# Designing a minibinder against Longimonas LptC

The target is the LPS export ABC transporter periplasmic protein LptC from Longimonas.

Target sequence: MLLVLLTVGCERREGARAPAGETNELRPTQVTYDPHVVLHEGRRQRAVLQAQRMAQYETPDSSYAVLRPPRGDTVRVHVQLFTPEGDSSATITADSLLYFSDEGRADAYGNVVVRTPEGRQLYSEHVVWRQSDRKVRSSRFVRIVTPTETLNGQGLVADEDLSSYQIGRFDAEVDLDDESDDT

Starting binder sequence: PELEKFNGRLLVKGKIYRVYIIQDVETGELKMDAELIEDDDDDDDDEDEEEAKKNLAKALERLLKFFNFN

Here is the predicted structure of the unmutated complex.
């Protein structure tokens, strides 16, 4: 039996290399410098994507954009996220970001930092954000730092403001003094 | 009541345009401004200008479709 029915045209699953600027097999269909892209949810801003350069790519099965500084520059990609009320929920900075418009999904890569107005921070090498579900996810090592605790782990699902999170593997050193304060 | 959708410097066949896109909140209508700010081609033939308009229109359409600004 058999056999391979191959349809390797099944694009993004097999042999998918990172499509970032490392491969020379793809050429951008369009380039924008200093983009300021505002994603909306209804009448409200949902996110603002900013970078020094954005390159759009189209393959038979995927349409995406790569946001990053030009070679030789280290200015990071910046994403501002907003609550439904219009306030900042978080910012994300990274060395690069891939945006998949059909999914409303952004993959941030390289020294990724998520910061919230309440002083919570998330560090990882890869963070996934989706416009629709207001969460950030990673399958990689993550470190969360808050005013009262530091948590390390592998794998994360969190609200984008880091107010609630689940870490798959967990190693924590926390200061619980504020809980012992109920006198 | 206008929502900004996009601001950036779009590269179109050796020309760079400042592009600014706004959407009217109530009607959903988009308004786009594109201003040429850098040009490597110094010929000002009318035929070249018409082709440049066509190329810009294609680039703007590609941008709108990718981000689903409508």
């Amino acid at each position: 039996m058999l056999l391979v029915l191959l349809t390797v045209g099944c694009e993004r699953r097999e042999g998918a290399r990172a499509p970032a600027g490392e491969t020379n097999e793809l050429r951008p269909t369009q380039v924008t410098y200093d983009p300021h892209v505002v994603l909306h949810e209804g009448r409200r801003q949902r996110a603002v994507l900013q970078a020094q350069r954005m390159a759009q790519y189209e393959t038979p099965d995927s349409s995406y954009a790569v946001l990053r500084p030009p070679r030789g520059d280290t200015v990071r990609v910046h994403v501002q996220l907003f609550t439904p009320e219009g306030d900042s929920s978080a910012t994300i900075t990274a060395d690069s970001l891939l945006y998949f418009s059909d999914e409303g999904r952004a993959d941030a890569y390289g020294n990724v930092v998520v910061r919230t107005p309440e002083g919570r921070q998330l560090y990882s090498e890869h963070v996934v954000w989706r416009q629709s579900d207001r969460k950030v996810r990673s399958s990689r090592f993550v470190r969360i730092v808050t005013p009262t605790e530091t948590l390390n782990g592998q794998g994360l699902v969190a609200d984008e403001d880091l107010s609630s999170y689940q870490i798959g593997r967990f190693d924590a050193e926390v200061d619980l003094d504020d809980e012992s304060d109920d006198t | 009541p206008e929502l900004e959708k996009f601001n950036g410097r779009l590269l179109v066949k050796g020309k760079i345009y400042r592009v600014y896109i706004i959407q009217d909140v109530e009607t959903g209508e988009l308004k786009m401004d594109a201003e040429l700010i850098e040009d490597d081609d110094d010929d000002d033939d009318d035929e070249d200008e018409e082709e440049a308009k066509k190329n810009l229109a294609k680039a703007l359409e590609r941008l709108l479709k990718f981000f689903n600004f409508n």

All structures and outcomes described here are computed predictions, and none comes from an assay.

## Loop, helix and strand contacts

The starting design serves as the reference, and the first variant changes binder valine 25 to glutamate. Val25 lies in a loop, against the target's Arg43. The substitution is predicted to be strongly deleterious. No reliable bound structure emerges. Although glutamate could pair with arginine, this site may depend on nonpolar contact with the arginine's long side chain.

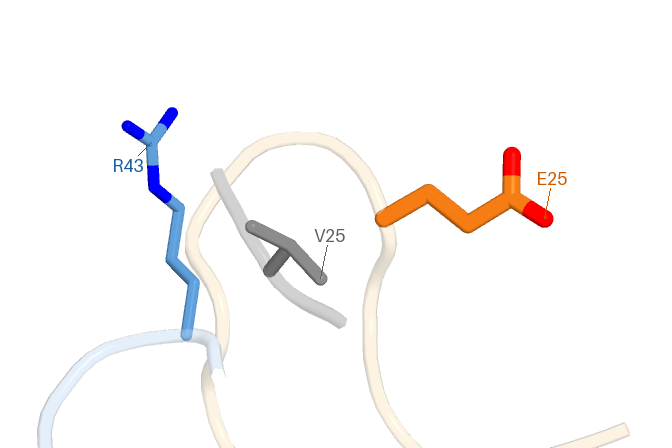
Valine 25 to glutamate, overlaid on the reference pose near Arg43, with the old side chain gray, the new one orange and target residues blue. Dashes in these pictures mark polar contacts in a single prediction; the text goes by what most predictions agree on, which may be fewer bonds.

In the binder's helix, Phe66 rests among target Ser63, Tyr64, Ala65, Tyr99 and Ser101, with a backbone hydrogen bond to Ser101. Changing phenylalanine 66 to tyrosine gives a variant that ranks far lower. Its placement on the target is uncertain. The only addition is a hydroxyl, which suggests that the site lacks room or a partner for that group.

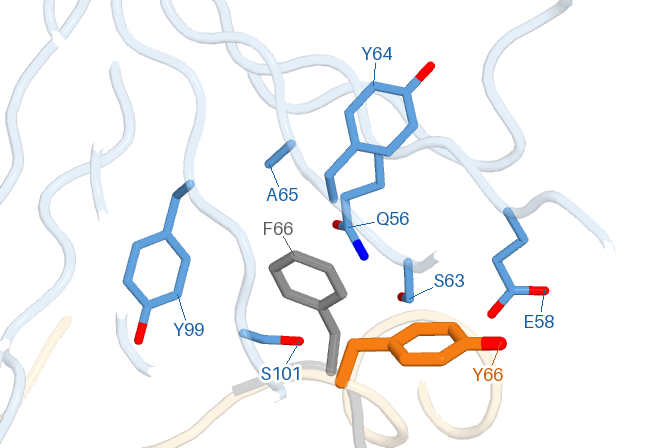
Phenylalanine 66 to tyrosine, overlaid on the reference pose near target Ser63, Tyr64, Ala65, Tyr99 and Ser101.

The next variant combines phenylalanine 6 to tyrosine with leucine 63 to lysine. Phe6, in the binder's first strand, contacts target Thr32, Val37 and Met54, while the helix residue Leu63 only grazes target Gln30 and Gln56. A much weaker binder is expected. The complex cannot be modelled with confidence. Both substitutions add polarity to nonpolar positions, and either could be responsible.

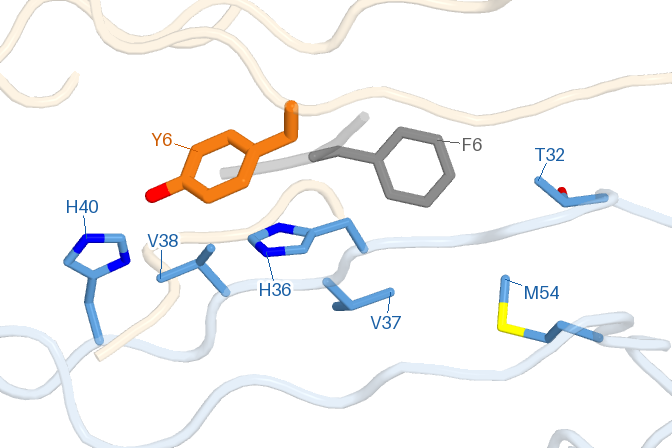
Phenylalanine 6 to tyrosine, overlaid on the reference pose near target Thr32, Val37 and Met54.

Changing leucine 63 to tyrosine, on its own, replaces the same marginal contact with target Gln30 and Gln56. This is predicted to be beneficial, and the variant becomes the reference. The binder settles differently, and Tyr63 forms a hydrogen bond to target Thr32. The longer side chain probably bridges a gap that leucine leaves open, bringing its hydroxyl to a polar partner.

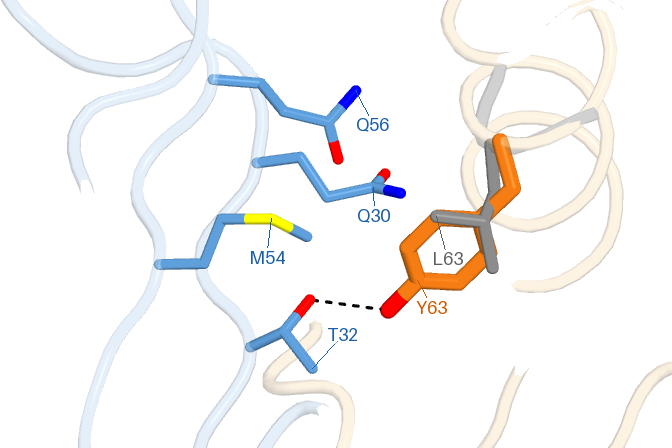
Leucine 63 to tyrosine, with target Gln30, Thr32, Met54 and Gln56.

## The paired strand and nearby helix positions

With Tyr63 in place, phenylalanine 6 to asparagine replaces the ring that lies against target Thr32, Val37 and Met54. The substitution is expected to reduce affinity sharply. Asn6 still touches Val37 and bonds to the backbone of target Val38, but the binder moves. Despite new contacts elsewhere, it loses the hydrogen bonds from its Tyr63 to Thr32 and from its Lys5 to target His40. A small polar amide seems a poor match for the valine and methionine surface.

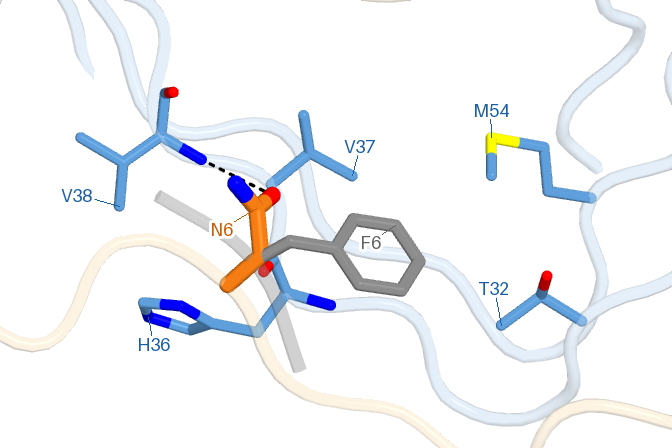
Phenylalanine 6 to asparagine, with target Thr32, Val37, Val38 and Met54.

Farther along the strand, binder Leu10 leans on target Gln30. The variant changing leucine 10 to phenylalanine ranks lower. The ring reaches target Thr32 as well as Gln30, but binder Tyr63 loses its bond to Thr32, and binder Phe6 and Arg62 trade existing contacts for others. The added bulk may crowd the space that Tyr63 uses.

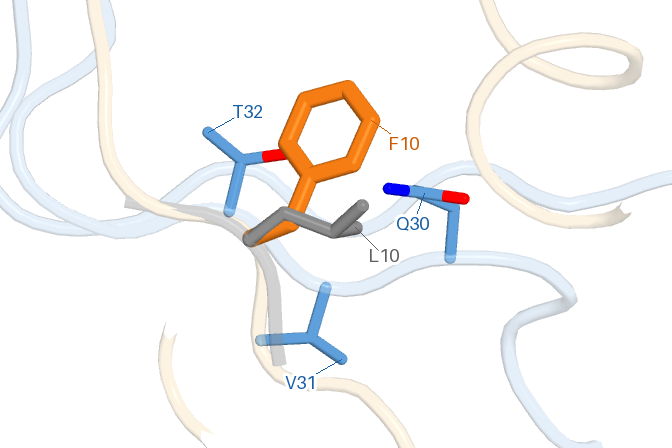
Leucine 10 to phenylalanine, with target Gln30, Val31 and Thr32.

Leucine 3 to tyrosine and leucine 11 to valine alter opposite ends of the strand. Leu3 contacts target His40 and Arg43, while Leu11 pairs its backbone with target Val31 and lies against target Tyr33. Together they are predicted to be deleterious. The binder repositions, yet all these contacts survive and Tyr3 adds a hydrogen bond to the Arg43 backbone. The contacts do not explain the decline.

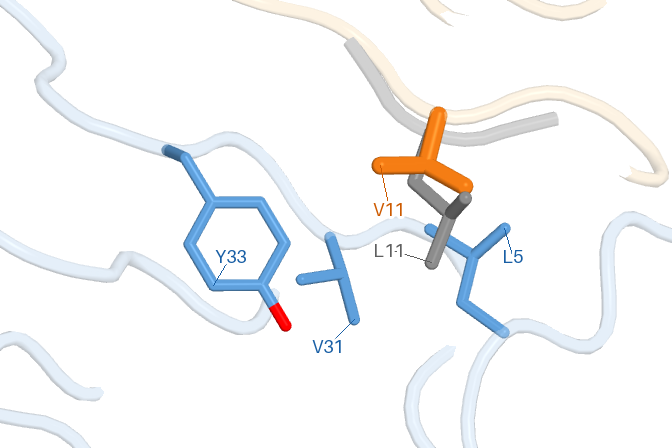
Leucine 11 to valine, with target Val31 and Tyr33.

Phenylalanine 66 to tryptophan enlarges the ring held among target Ser63, Tyr64, Ala65, Tyr99 and Ser101. The result is expected to be a weaker binder. Trp66 reaches target Gln56 but gives up Ser63 and the backbone bond to Ser101, and neighbouring binder Phe67 leaves Tyr99. The larger ring apparently fits only by displacing the helix.

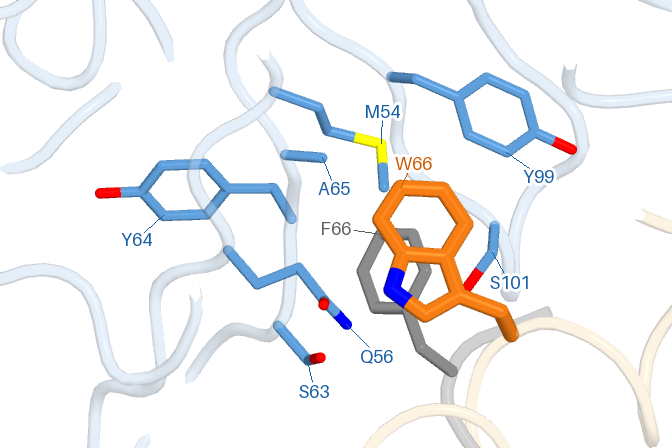
Phenylalanine 66 to tryptophan, with target Gln56, Ser63, Tyr64, Ala65, Tyr99 and Ser101.

Leucine 3 to glutamate puts a negative charge where the binder meets target His40 and Arg43. This variant ranks far below the reference. The binder is displaced, and Glu3 only brushes target His40 and Gln45, forming no salt bridge to Arg43. As at binder position 25, nonpolar contact seems more useful here than an opposite charge.

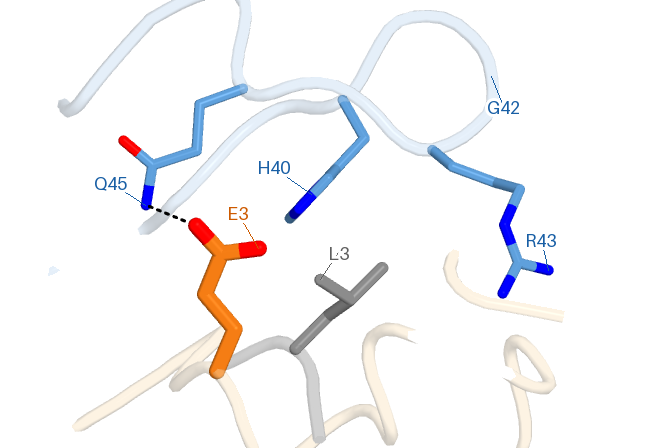
Leucine 3 to glutamate, with target His40, Arg43 and Gln45.

Leucine 11 to isoleucine is paired with alanine 59 to glutamate. Leu11 contacts target Val31 and Tyr33, and Ala59, in the helix, makes a backbone hydrogen bond to target Gln30. The pair is expected to reduce affinity. In the altered complex, Glu59 adds a hydrogen bond to Gln30, but binder Arg62 no longer rests against that residue. Ile11 keeps Tyr33 and loses backbone pairing with Val31. Disrupted pairing is a plausible cause, though the two effects cannot be separated.

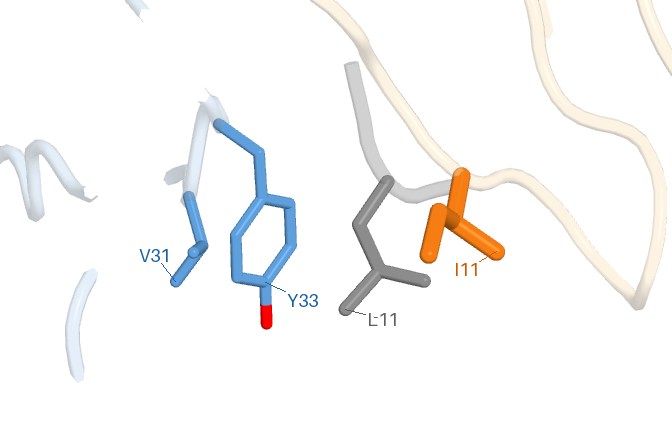
Leucine 11 to isoleucine, with target Val31 and Tyr33.

Another variant joins glutamate 4 to glutamine with leucine 11 to lysine. Binder Glu4 hydrogen-bonds to target His36, and Leu11 again starts from its contacts with Val31 and Tyr33. The combination is predicted to be neutral, so the reference stays. With some movement of the binder, Gln4 loses the His36 bond, while Lys11 preserves both leucine contacts. Lysine's hydrocarbon stem can probably stand in for leucine, and the His36 bond appears dispensable in this setting.

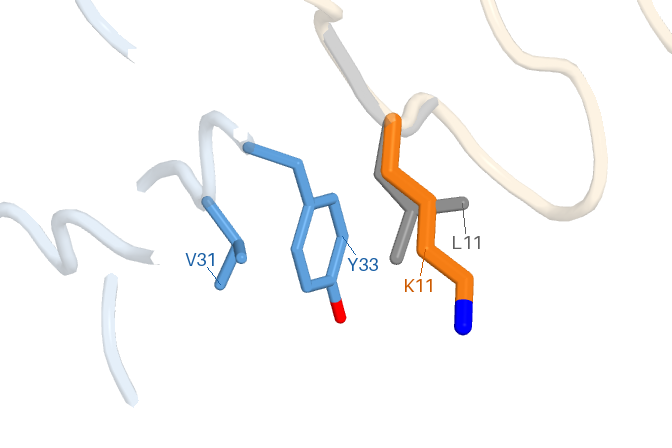
Leucine 11 to lysine, with target Val31 and Tyr33.

Leucine 10 to methionine and alanine 59 to glycine both change binder residues that touch target Gln30. A large drop in affinity is expected. Met10 retains its contact, but Gly59 loses the backbone bond as the binder moves. Binder Arg62 no longer lies against Gln30, and binder Phe6 leaves target Met54. Glycine may loosen the helix, although methionine could also contribute.

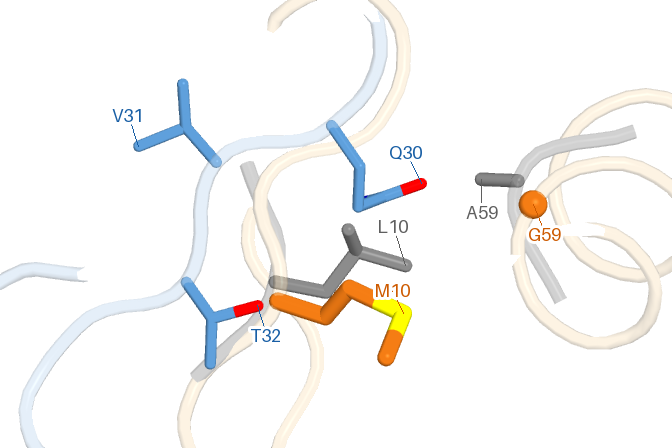
Leucine 10 to methionine and alanine 59 to glycine, with target Gln30, Val31 and Thr32.

## The middle of the strand and the end of the helix

Asparagine 7 to glycine is combined with phenylalanine 66 to tyrosine. Binder Asn7 pairs its backbone with target His36, and Phe66 fills the site around target Tyr64 and Tyr99. The variant ranks much lower. It yields no dependable bound structure. Tyr66 alone had a similar effect in the starting design, so this says little about glycine.

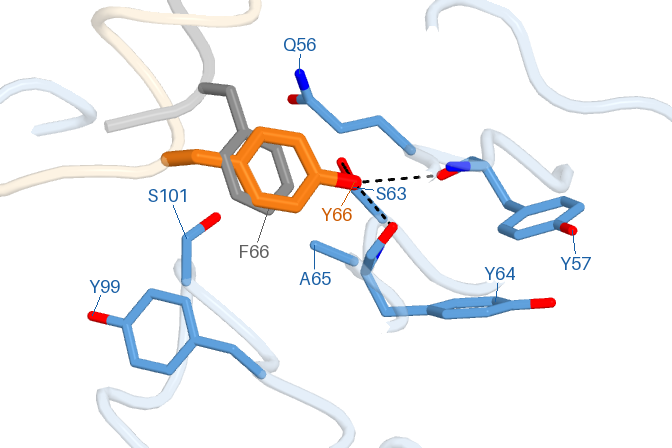
Phenylalanine 66 to tyrosine, with target Ser63, Tyr64, Ala65, Tyr99 and Ser101.

The same positions, facing target His36 and the Tyr99 site, next receive asparagine 7 to phenylalanine and phenylalanine 66 to methionine. These are predicted to be strongly deleterious. The binding arrangement is again unresolved. Flexible methionine may not reproduce the ring's flat contact surface, but the added bulk at position 7 could matter too.

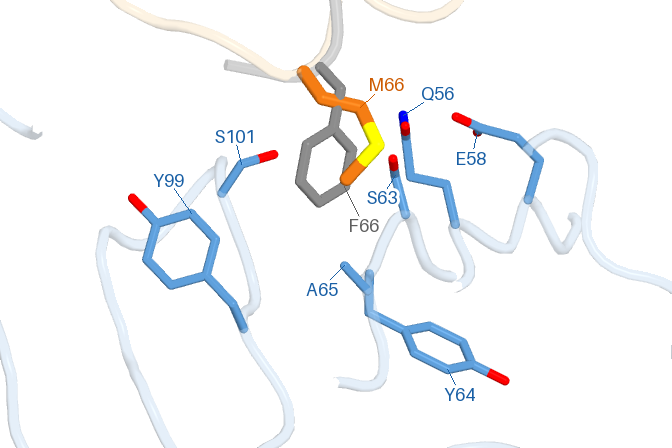
Phenylalanine 66 to methionine, overlaid on the reference pose near target Ser63, Tyr64, Ala65, Tyr99 and Ser101.

Phenylalanine 6 to methionine and asparagine 7 to serine change adjacent strand residues. Phe6 contacts target Thr32, Val37 and Met54, and Asn7 pairs with target His36. The pair is expected to enhance affinity, and both substitutions join Tyr63 in the new reference. Met6 keeps only Val37, while Ser7 preserves the backbone pairing. Binder Glu4 gains contact with target Val38, and binder Lys5 loses its hydrogen bond to target His40. Methionine may offer a more adaptable nonpolar fit, but the contacts do not clearly explain the gain, and neither substitution is tested alone.

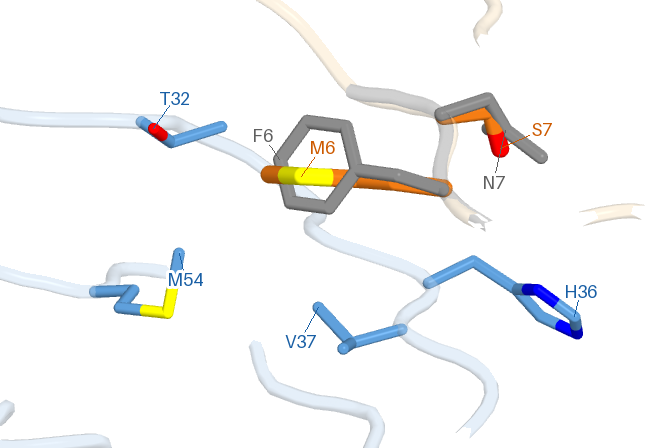
Phenylalanine 6 to methionine and asparagine 7 to serine, with target Thr32, His36, Val37 and Met54.

In this reference, binder Tyr63 lies against target Gln30 and bonds to target Thr32. Reverting tyrosine 63 to leucine is expected to give a far weaker binder. Leu63 makes only glancing contact with target Gln30, Thr32 and Gln56, and binder Glu4 leaves target Val38. This supports the inference that tyrosine's reach and hydroxyl matter here.

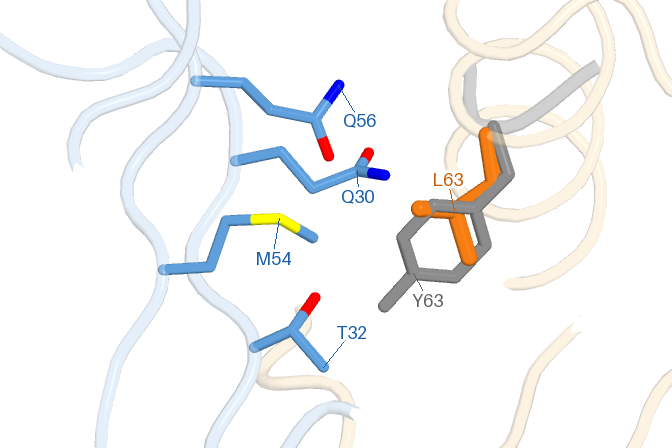
Tyrosine 63 to leucine, with target Gln30, Thr32, Met54 and Gln56.

Phenylalanine 66 to threonine is tested with phenylalanine 69 to leucine. Phe66 occupies its site beside target Tyr99, whereas Phe69, in the binder's terminal loop, just skims target Val38. The variant ranks far lower. The binder repositions, and Thr66 gains a hydrogen bond to target Gln56 but loses target Ser63 and Tyr99. Leu69 makes no lasting contact. Loss of the ring at position 66 is the likelier cause, though it is not isolated.

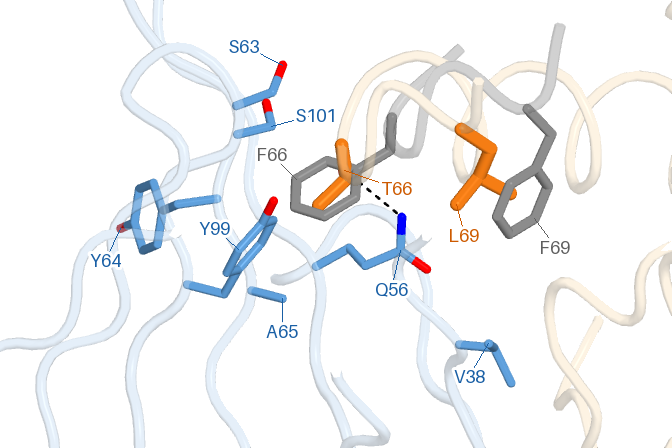
Phenylalanine 66 to threonine and phenylalanine 69 to leucine, with target Val38, Gln56, Tyr64, Tyr99 and Ser101.

Glutamine 23 to glutamate accompanies tyrosine 63 to leucine. Gln23, in the binder's second strand, has no persistent target contact, while Tyr63 engages target Gln30 and Thr32. The combination is predicted to be strongly deleterious. No trustworthy complex is obtained. The reversion alone already carries a large penalty, leaving the role of Glu23 unclear.

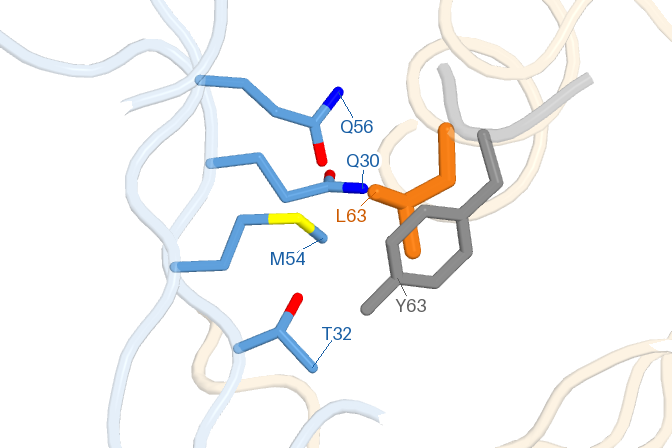
Tyrosine 63 to leucine, overlaid on the reference pose near target Gln30, Thr32, Met54 and Gln56.

## The interface as a whole

The best design carries Met6, Ser7 and Tyr63. It ranks higher than the starting design, and its interface is predicted with confidence.

Best binder sequence: PELEKMSGRLLVKGKIYRVYIIQDVETGELKMDAELIEDDDDDDDDEDEEEAKKNLAKALERYLKFFNFN

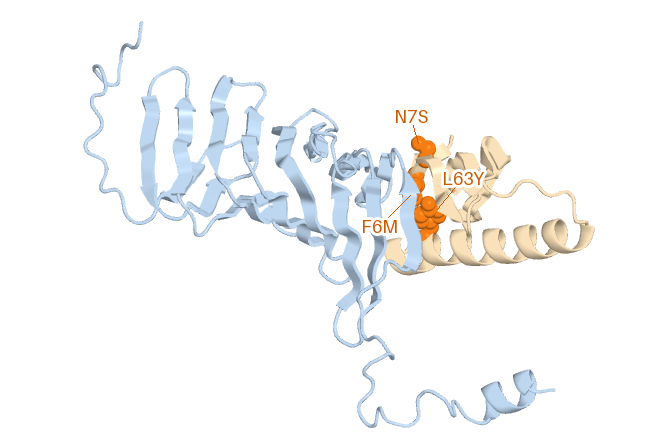
The whole complex, with the target pale blue, the binder pale orange and side chains that differ from the start as orange spheres.

The predictions favor a binder strand whose positions 5, 7, 9 and 11 pair through the backbone with target Val38, His36, Tyr33 and Val31, with binder Arg9 also forming a salt bridge to target Asp34. Position 6 appears to need a nonpolar side chain against target Val37, and methionine alongside Ser7 ranks best. Position 10 favors leucine. Position 11 accepts leucine or lysine, whereas variants carrying beta-branched residues there rank lower.

On the helix, the models favor Tyr63 reaching target Thr32, and Phe66 in the site formed by target Ser63, Tyr64, Ala65, Tyr99 and Ser101. Binder Ala59 and Arg62 hold target Gln30, and binder Phe67 covers target Val37, Met54 and Tyr99. Near target Arg43, the nonpolar Leu3 and Val25 are preferred.

The predictions argue against glutamate at binder positions 3 and 25, a small polar residue at 6, a bulky ring at 10, a return to leucine at 63, and every tested replacement of Phe66. An added hydrogen bond is not in itself a gain, since several variants that acquire one disturb existing contacts and rank lower.